# Editing an antibody against a DUF4404 family protein

The surface this antibody Fv covers on its target, a DUF4404 family protein, is mostly helical. It brings together a charged stretch near the N-terminus, a middle segment of helix and loop, and the last helix with its short tail.

Target sequence: MICFNEKGDVRMQKIKDKLDQIQTHLSSTQGLDPALKQEYRELDDNIRKMMAVKNENAASDLAIMDSDARRIAAKFEVKHPHVGGLIRQLADILQSMGV

Starting design: VH: QVQLVQSGAEVKKPGSSVKVSCKASGYTKSTLNAHWVRQAPGQGLEWMGEINLALDELDYNQRFKGRVTITADESTSTAYMELSSLRSEDTAVYYCARRRLVEGQIEVIWGQGTLVTVSS VL: DIVMTQTPLSLSVTPGQPASISCRSSQSLEHRVGVTWLHWYLQKPGQSPQLLIYEVSNRASGVPDRFSGSGSGTDFTLKISRVEAEDVGVYYCMQSYSVTSTFGQGTKLEIK

Predicted structure:
Amino acid sequence: MICFNEKGDVRMQKIKDKLDQIQTHLSSTQGLDPALKQEYRELDDNIRKMMAVKNENAASDLAIMDSDARRIAAKFEVKHPHVGGLIRQLADILQSMGV
Amino acid sequence: QVQLVQSGAEVKKPGSSVKVSCKASGYTKSTLNAHWVRQAPGQGLEWMGEINLALDELDYNQRFKGRVTITADESTSTAYMELSSLRSEDTAVYYCARRRLVEGQIEVIWGQGTLVTVSS
Amino acid sequence: DIVMTQTPLSLSVTPGQPASISCRSSQSLEHRVGVTWLHWYLQKPGQSPQLLIYEVSNRASGVPDRFSGSGSGTDFTLKISRVEAEDVGVYYCMQSYSVTSTFGQGTKLEIK
Repeated sequence: MICFNEKGDVRMQKIKDKLDQIQTHLSSTQGLDPALKQEYRELDDNIRKMMAVKNENAASDLAIMDSDARRIAAKFEVKHPHVGGLIRQLADILQSMGV
Repeated sequence: QVQLVQSGAEVKKPGSSVKVSCKASGYTKSTLNAHWVRQAPGQGLEWMGEINLALDELDYNQRFKGRVTITADESTSTAYMELSSLRSEDTAVYYCARRRLVEGQIEVIWGQGTLVTVSS
Repeated sequence: DIVMTQTPLSLSVTPGQPASISCRSSQSLEHRVGVTWLHWYLQKPGQSPQLLIYEVSNRASGVPDRFSGSGSGTDFTLKISRVEAEDVGVYYCMQSYSVTSTFGQGTKLEIK
């Protein structure tokens, strides 16, 4: 029988909700650089893949996703500070996920 | 480096409350989280609860039946644990701990502990 | 609550000899996406606890490679390949799988 982690499942849902929130804001943001939008889409895809499979290197993967999220957030904050802030919140969640 | 500094020892009477603080000093750019763990004299570790501001989490050990209240003040990087309706069995050292991910590794920083003595 | 049971509760080891501590959980600690939320802490005499091993087998920063962890499901082991005097203290396993984290009873390690 596969047992679910009570706290981990809640935390994964919080990541999914944050990703959905960011996607909604991206859809409504005018003047967004297509290359920057693509960078975020790749991050979104990578995070969802990480959550979907057994991962013996979770702390390492979380650190990579956290770092990527912060790098991308900084780029968004130049012209889109609200979206950049949401991506930074995503990074904070990722940093907290494995603890 | 980050250190957790807890408030000083307290002597309390049964039925009263105690509030222990846990302040992060040094460089603290990450969002606050704190775990509270206690240890009665000569006994093992007992997890009391946690707060995690990044995850909007506030979880308690059910064994305390609502006697524990955990709060945090992000502006001062301080977490608090209040234990109410104190009993002699609550005599213990109370620890805070903060967890973080540093360069792909988990780091846990512990406070120095706060002795709370409950006696009549 | 998930009950964590350690064996033995105390052990006395000649310096240079190996030590092994067992931890059993009352239910599986494996997450469906791969992380097993089992950790080991050491509390040296008069000190706060310190993290030794996280997620079954990952050594925390600064922890010597003579410490290793293994196990899966409900059965976990901490091994010290060659015990040194600085290793004395109480070892705790701890799960963070459940909303309520729990510790084992502790295993006191002493030098003979």

Antibody residues carry a VH or VL label and are numbered sequentially along each chain; unlabelled residues are the target's. All structures and binding effects here come from computational prediction, not from experiments.

## 1. VH Leu55Asp

Problem: What does VH Leu55Asp do in CDR-H2?

Solution: It is predicted to impair binding and is dropped. Leucine rests against Arg11, Lys14 and Ser96, and its backbone hydrogen-bonds to Lys14. The mutant cannot be placed reliably, but the site may need nonpolar bulk despite its positive charges.

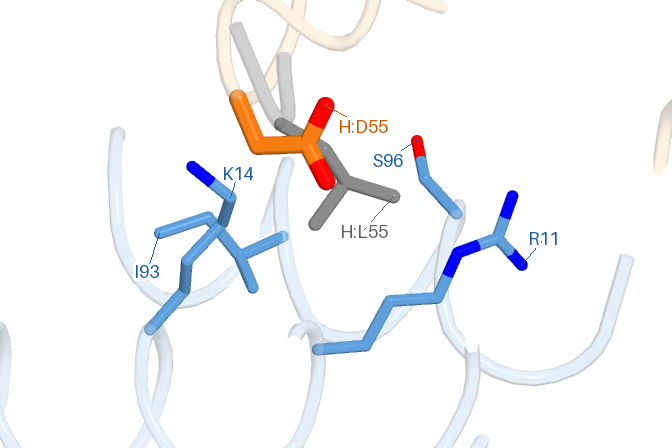
VH Leu55Asp overlaid on the earlier pose, with the old side chain gray, the new one orange, and target Arg11, Lys14, Ile93 and Ser96 blue. Each close-up shows one of several predicted models, with close polar atoms joined by dashes; a bond that most other predictions lack is treated as absent in the text.

## 2. VL Val33Arg + VL Trp37Arg

Problem: How do VL Val33Arg + VL Trp37Arg fare, in CDR-L1 and the framework?

Solution: Predicted affinity increases, and this mutant becomes the working design. VL Arg37 trades tryptophan's packing against Asn5 and Gly98 for a hydrogen bond to the Met97 backbone. VL Arg33 loses valine's backbone bonds with Lys54 and Asn55. The arginines approach like charges, Arg11 and Lys16 respectively. The new bond may outweigh these costs, though neither edit is tested alone.

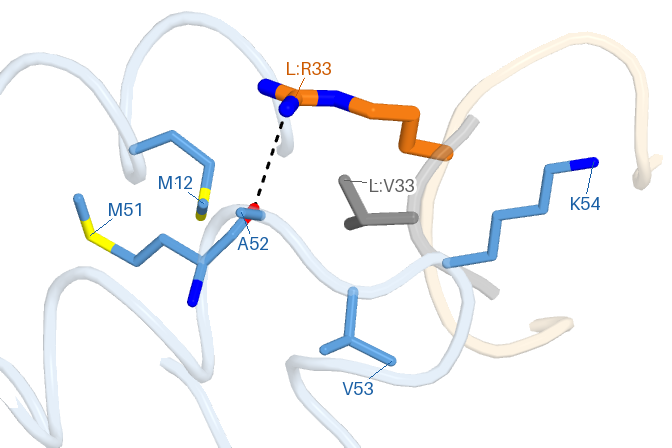
VL Val33Arg with target Met12, Met51, Ala52, Val53 and Lys54.

## 3. VH Glu57Thr + VL Ser96Asp

Problem: What follows from VH Glu57Thr + VL Ser96Asp, in CDR-H2 and CDR-L3?

Solution: The pair is predicted to be neutral and is not kept. Threonine gives up glutamate's salt bridge to Arg11, while aspartate meets Lys7 where serine had no stable partner. Loss and gain may cancel.

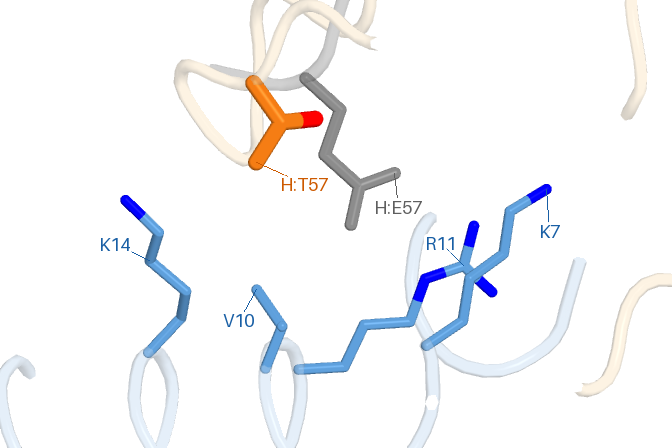
VH Glu57Thr with target Lys7, Val10, Arg11 and Lys14.

## 4. VL Arg37His + VL Ser98Tyr

Problem: What happens with VL Arg37His + VL Ser98Tyr, in the framework and CDR-L3?

Solution: Predicted affinity decreases, so both are discarded. Histidine bonds to the backbone of Phe4, whereas arginine reached that of Met97. Tyrosine lies against Glu6, where serine only grazed Lys7. These N-terminal contacts may be poor compensation for the Met97 bond, but either edit could be responsible.

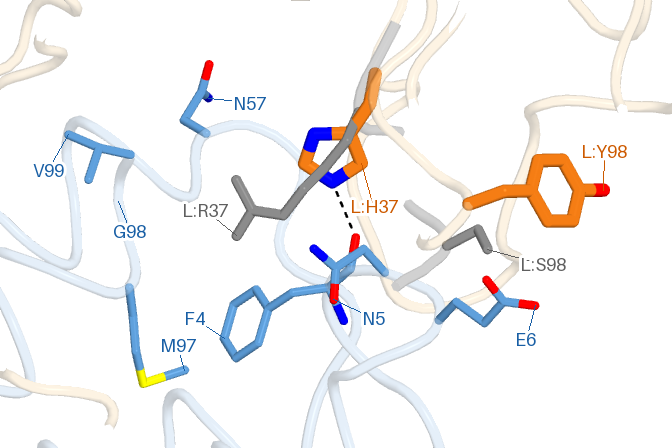
VL Arg37His + VL Ser98Tyr with target residues including Phe4, Glu6 and Met97.

## 5. VH Glu50Asp + VH Ala54Leu

Problem: How does CDR-H2 respond to VH Glu50Asp + VH Ala54Leu?

Solution: The combination is predicted to be deleterious and is set aside. Aspartate, one carbon shorter, loses the salt bridges to Lys7 and Arg11, probably for lack of reach. Leucine adds Ile93 to alanine's contact with Asp92, but the hydrogen bond from VH Thr31 to Asp92 disappears. Both losses could matter.

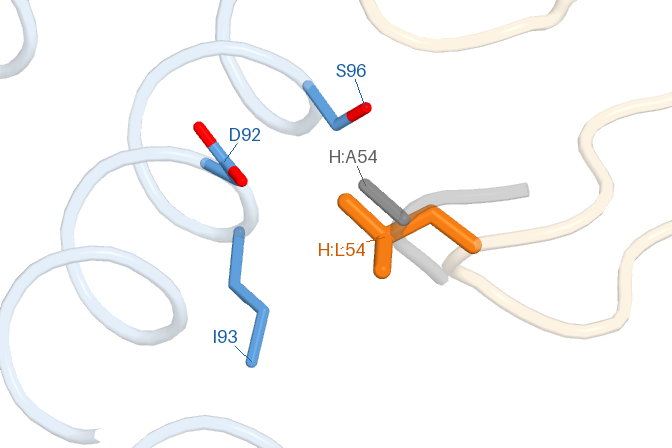
VH Ala54Leu with target Asp92, Ile93 and Ser96.

## 6. VH Thr31Asn

Problem: What is the effect of VH Thr31Asn in CDR-H1?

Solution: This edit is predicted to impair binding, and threonine stays. Its hydrogen bond to Asp92 gives way to glancing contact with Gln95 and Ser96. Asparagine can donate hydrogen bonds too, but its geometry apparently does not suit this one.

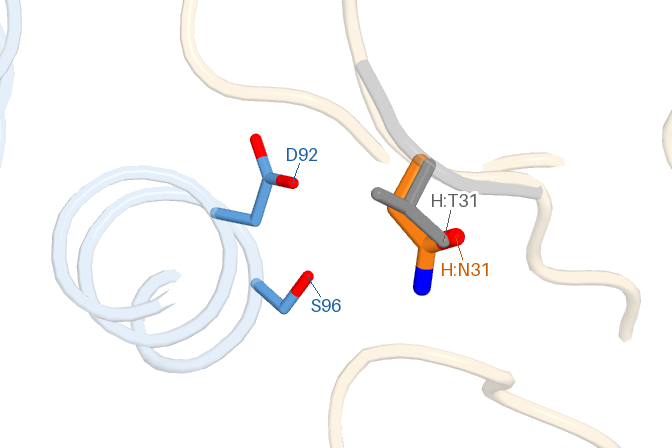
VH Thr31Asn with target Asp92 and Ser96.

## 7. VH Lys29Thr

Problem: What does VH Lys29Thr do in the same loop?

Solution: Predicted affinity is essentially unchanged, and the edit is not adopted. Neither residue holds a lasting contact with the target, which probably explains why removing the charge matters little.

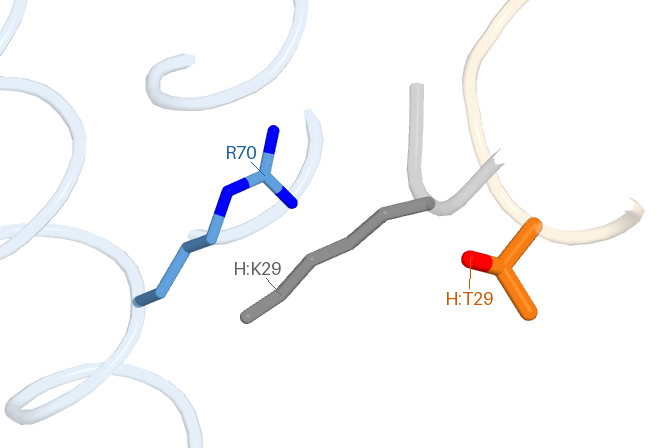
VH Lys29Thr with target Arg70.

## 8. VH Thr31Asn + VH Ile106Glu

Problem: How do VH Thr31Asn + VH Ile106Glu fare, in CDR-H1 and CDR-H3?

Solution: Predicted affinity decreases sharply, and the working design stands. Threonine bonded to Asp92 and isoleucine nestled against Ala59 and Gly98; the mutant's pose is uncertain. Since VH Thr31Asn alone costs less, glutamate seems to add harm, perhaps by bringing charge to a nonpolar patch.

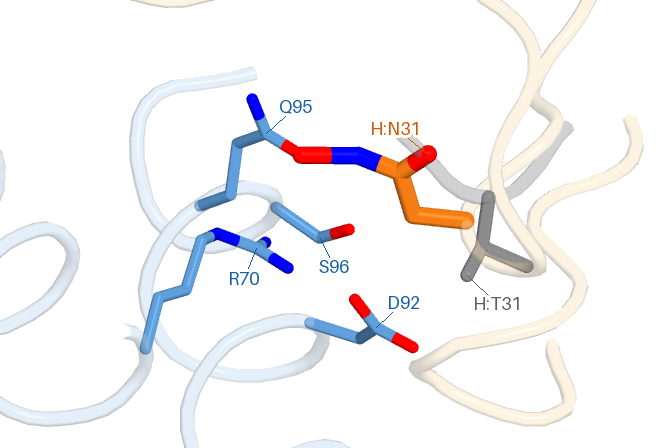
VH Thr31Asn with target Arg70, Asp92, Gln95 and Ser96.

## 9. VH Ala54Asn

Problem: What comes of VH Ala54Asn in CDR-H2?

Solution: It is predicted to be deleterious and is dropped. Asparagine exchanges packing against Asp92 for a hydrogen bond to Ser96, and VH Thr31 loses its bond to Asp92. That bond also vanished in the mutant with leucine here, suggesting that larger side chains disturb the local fit.

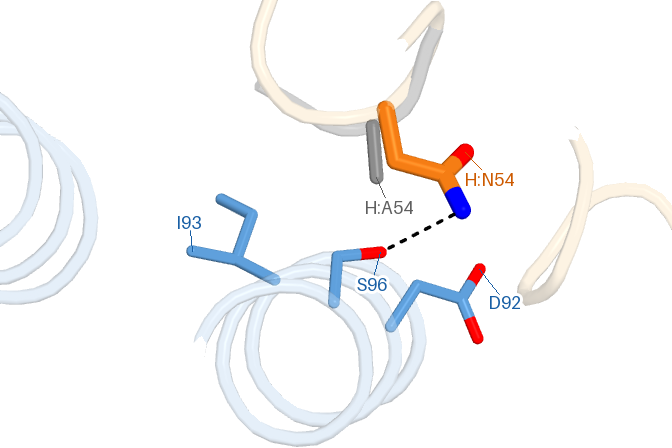
VH Ala54Asn with target Asp92, Ile93 and Ser96.

## 10. VL Tyr97His

Problem: How does CDR-L3 respond to VL Tyr97His?

Solution: The edit is predicted to improve binding and joins the working design. Histidine keeps tyrosine's packing against Glu6, adds a hydrogen bond to it, and pairs backbone to backbone with Lys7. In CDR-L1, VL His31 gains contact with Gly8 and Met12, and VL Arg33 with Ala52. The smaller ring may let both loops settle closer.

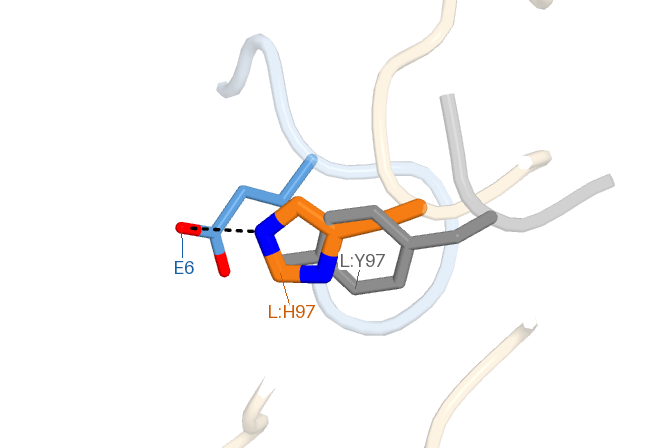
VL Tyr97His with target Glu6.

## 11. VL Ser98Val

Problem: What does VL Ser98Val do next door?

Solution: Predicted affinity decreases, so serine remains. It brushes Asn5, Glu6 and Lys7, while valine brushes only Asn5, and VL His31 loses contact with Gly8. These small differences do not clearly explain the result.

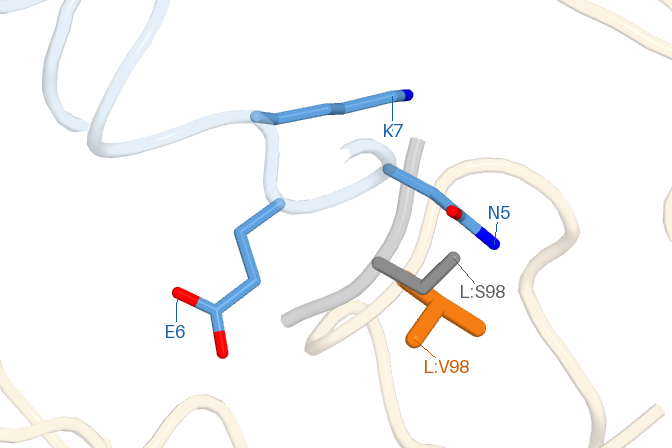
VL Ser98Val with target Asn5, Glu6 and Lys7.

## 12. VH Asn52Val

Problem: What is the effect of VH Asn52Val in CDR-H2?

Solution: It is predicted to be strongly beneficial and is carried forward. Asparagine only skimmed Arg11, Ser96 and Val99, whereas valine packs against Val99, the target's last residue. VH Asn33 now meets Val99 too, and VH Thr31 rests against Asp92. A compact nonpolar side chain probably helps complete a pocket for the target's tail.

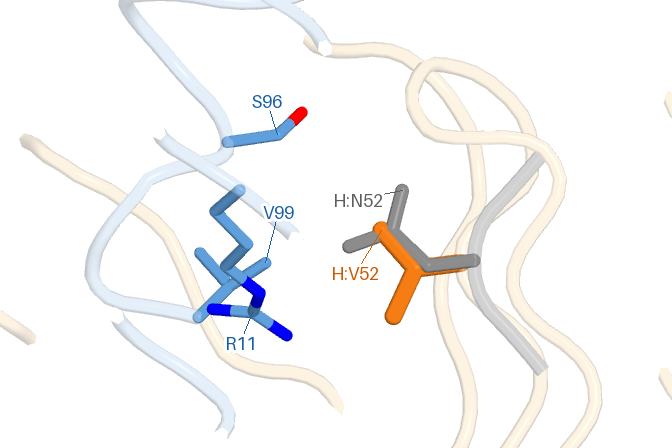
VH Asn52Val with target Arg11, Ser96 and Val99.

## 13. VL Arg37Ser

Problem: What happens with VL Arg37Ser in the framework?

Solution: The edit is predicted to impair binding severely and is rejected. Serine loses the Met97 backbone bond and scarcely reaches Phe4 and Asn5. The pose shifts: VH Glu57 and VH Asp59 gain salt bridges to Lys7, but VH Glu50 loses its bridge to Arg11 and VH Arg99 its bond to Gly98. Arginine's long reach likely holds the antibody in register.

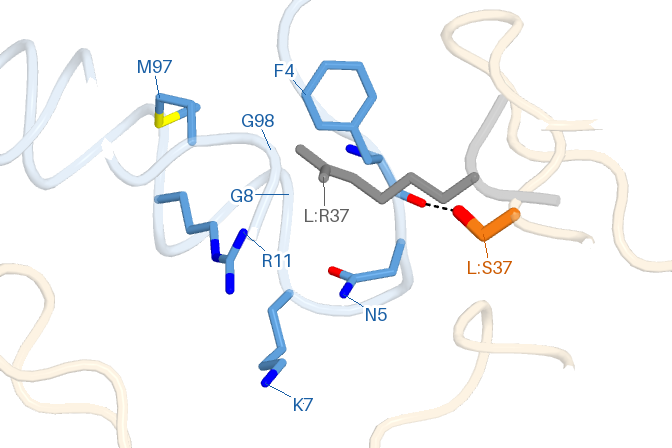
VL Arg37Ser with target residues including Phe4, Asn5, Arg11 and Met97.

## 14. VH Glu50Tyr

Problem: How does VH Glu50Tyr fare in CDR-H2?

Solution: Predicted affinity decreases steeply, and glutamate stays. No dependable pose emerges, but a bulky neutral ring cannot reproduce the salt bridges to Lys7 and Arg11. Together with the earlier aspartate mutant, this suggests that both charge and length matter.

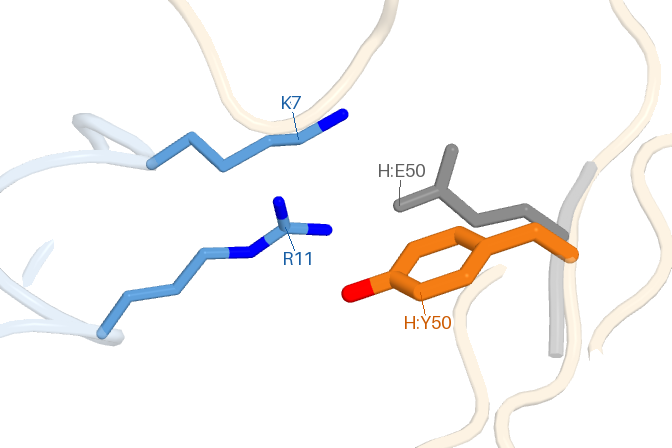
VH Glu50Tyr overlaid on the earlier pose, with target Lys7 and Arg11.

## 15. VH Ile106Thr

Problem: What does VH Ile106Thr do in CDR-H3?

Solution: It is predicted to be deleterious and is not kept. Isoleucine sits against Gly98, while the smaller, more polar threonine finds no consistent partner. VH Leu101 also loses contact with Gln95. As with glutamate here, the likely cost is lost nonpolar packing.

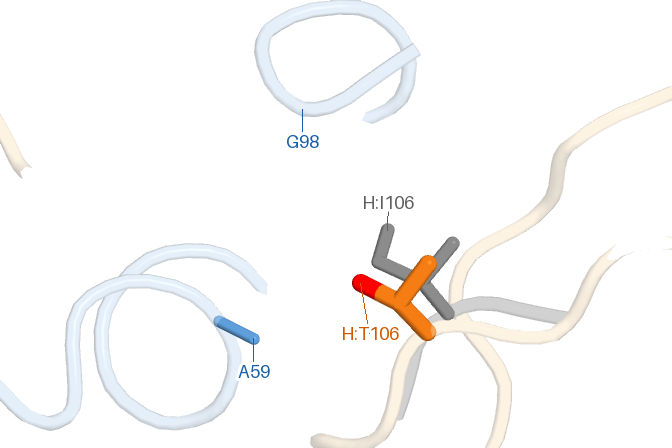
VH Ile106Thr with target Ala59 and Gly98.

## 16. VH Glu57Trp + VL His31Leu

Problem: What follows from VH Glu57Trp + VL His31Leu, in CDR-H2 and CDR-L1?

Solution: The pair is predicted to impair binding greatly and is discarded. Tryptophan covers Lys7, Val10 and Arg11 but forfeits the Arg11 salt bridge. Leucine contacts Glu6, giving up histidine's packing against Gly8, Asp9 and Met12 and its hydrogen bonds to Asp9 and Lys54. Mutant 3 lost the same salt bridge with no net cost, which points toward the histidine, though neither edit is isolated.

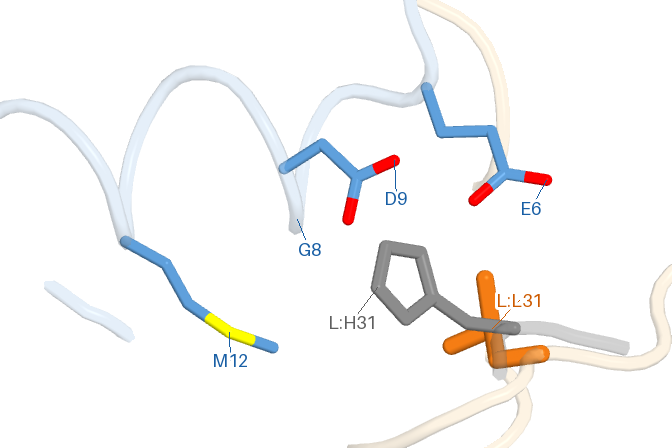
VL His31Leu with target Glu6, Gly8, Asp9 and Met12.

## What this target wants

The best design carries VH Asn52Val + VL Val33Arg + VL Trp37Arg + VL Tyr97His and is predicted to bind far better than the starting one.

Final design: VH: QVQLVQSGAEVKKPGSSVKVSCKASGYTKSTLNAHWVRQAPGQGLEWMGEIVLALDELDYNQRFKGRVTITADESTSTAYMELSSLRSEDTAVYYCARRRLVEGQIEVIWGQGTLVTVSS VL: DIVMTQTPLSLSVTPGQPASISCRSSQSLEHRRGVTRLHWYLQKPGQSPQLLIYEVSNRASGVPDRFSGSGSGTDFTLKISRVEAEDVGVYYCMQSHSVTSTFGQGTKLEIK

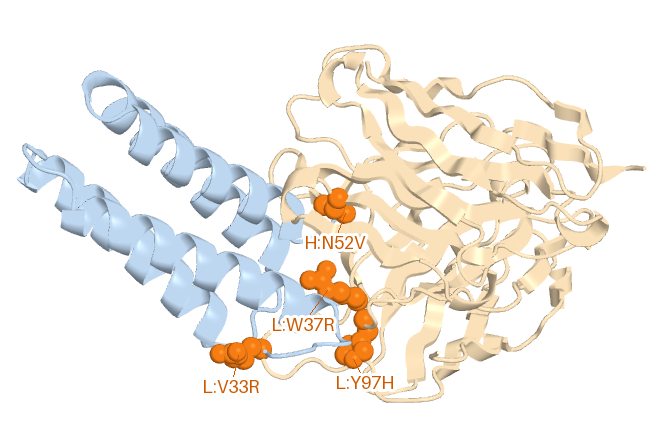
The final complex, with the target pale blue, the antibody pale orange, and side chains that differ from the start as orange spheres.

Around the target's C-terminus, the predictions favor nonpolar packing, with VH Val52 on Val99 and VH Ile106 on Gly98, plus a long hydrogen-bond donor, VL Arg37, reaching the Met97 backbone. Beside Asp92, they favor the compact VH Thr31 and VH Ala54.

Along the N-terminal stretch, they favor VH Glu50 bridging Lys7 and Arg11, nonpolar VH Leu55 against Arg11, and histidines that both pack and hydrogen-bond: VL His97 at Glu6 and probably VL His31 at Asp9.

They argue against polar replacements at VH positions 55 and 106, larger residues at VH 54 and VL 98, and shorter ones at VL 37 and probably VH 50. Charge alone is a poor guide, since an acid near Arg11 and Lys14 lowers predicted affinity at VH 55, while an arginine near Arg11 is favored at VL 37.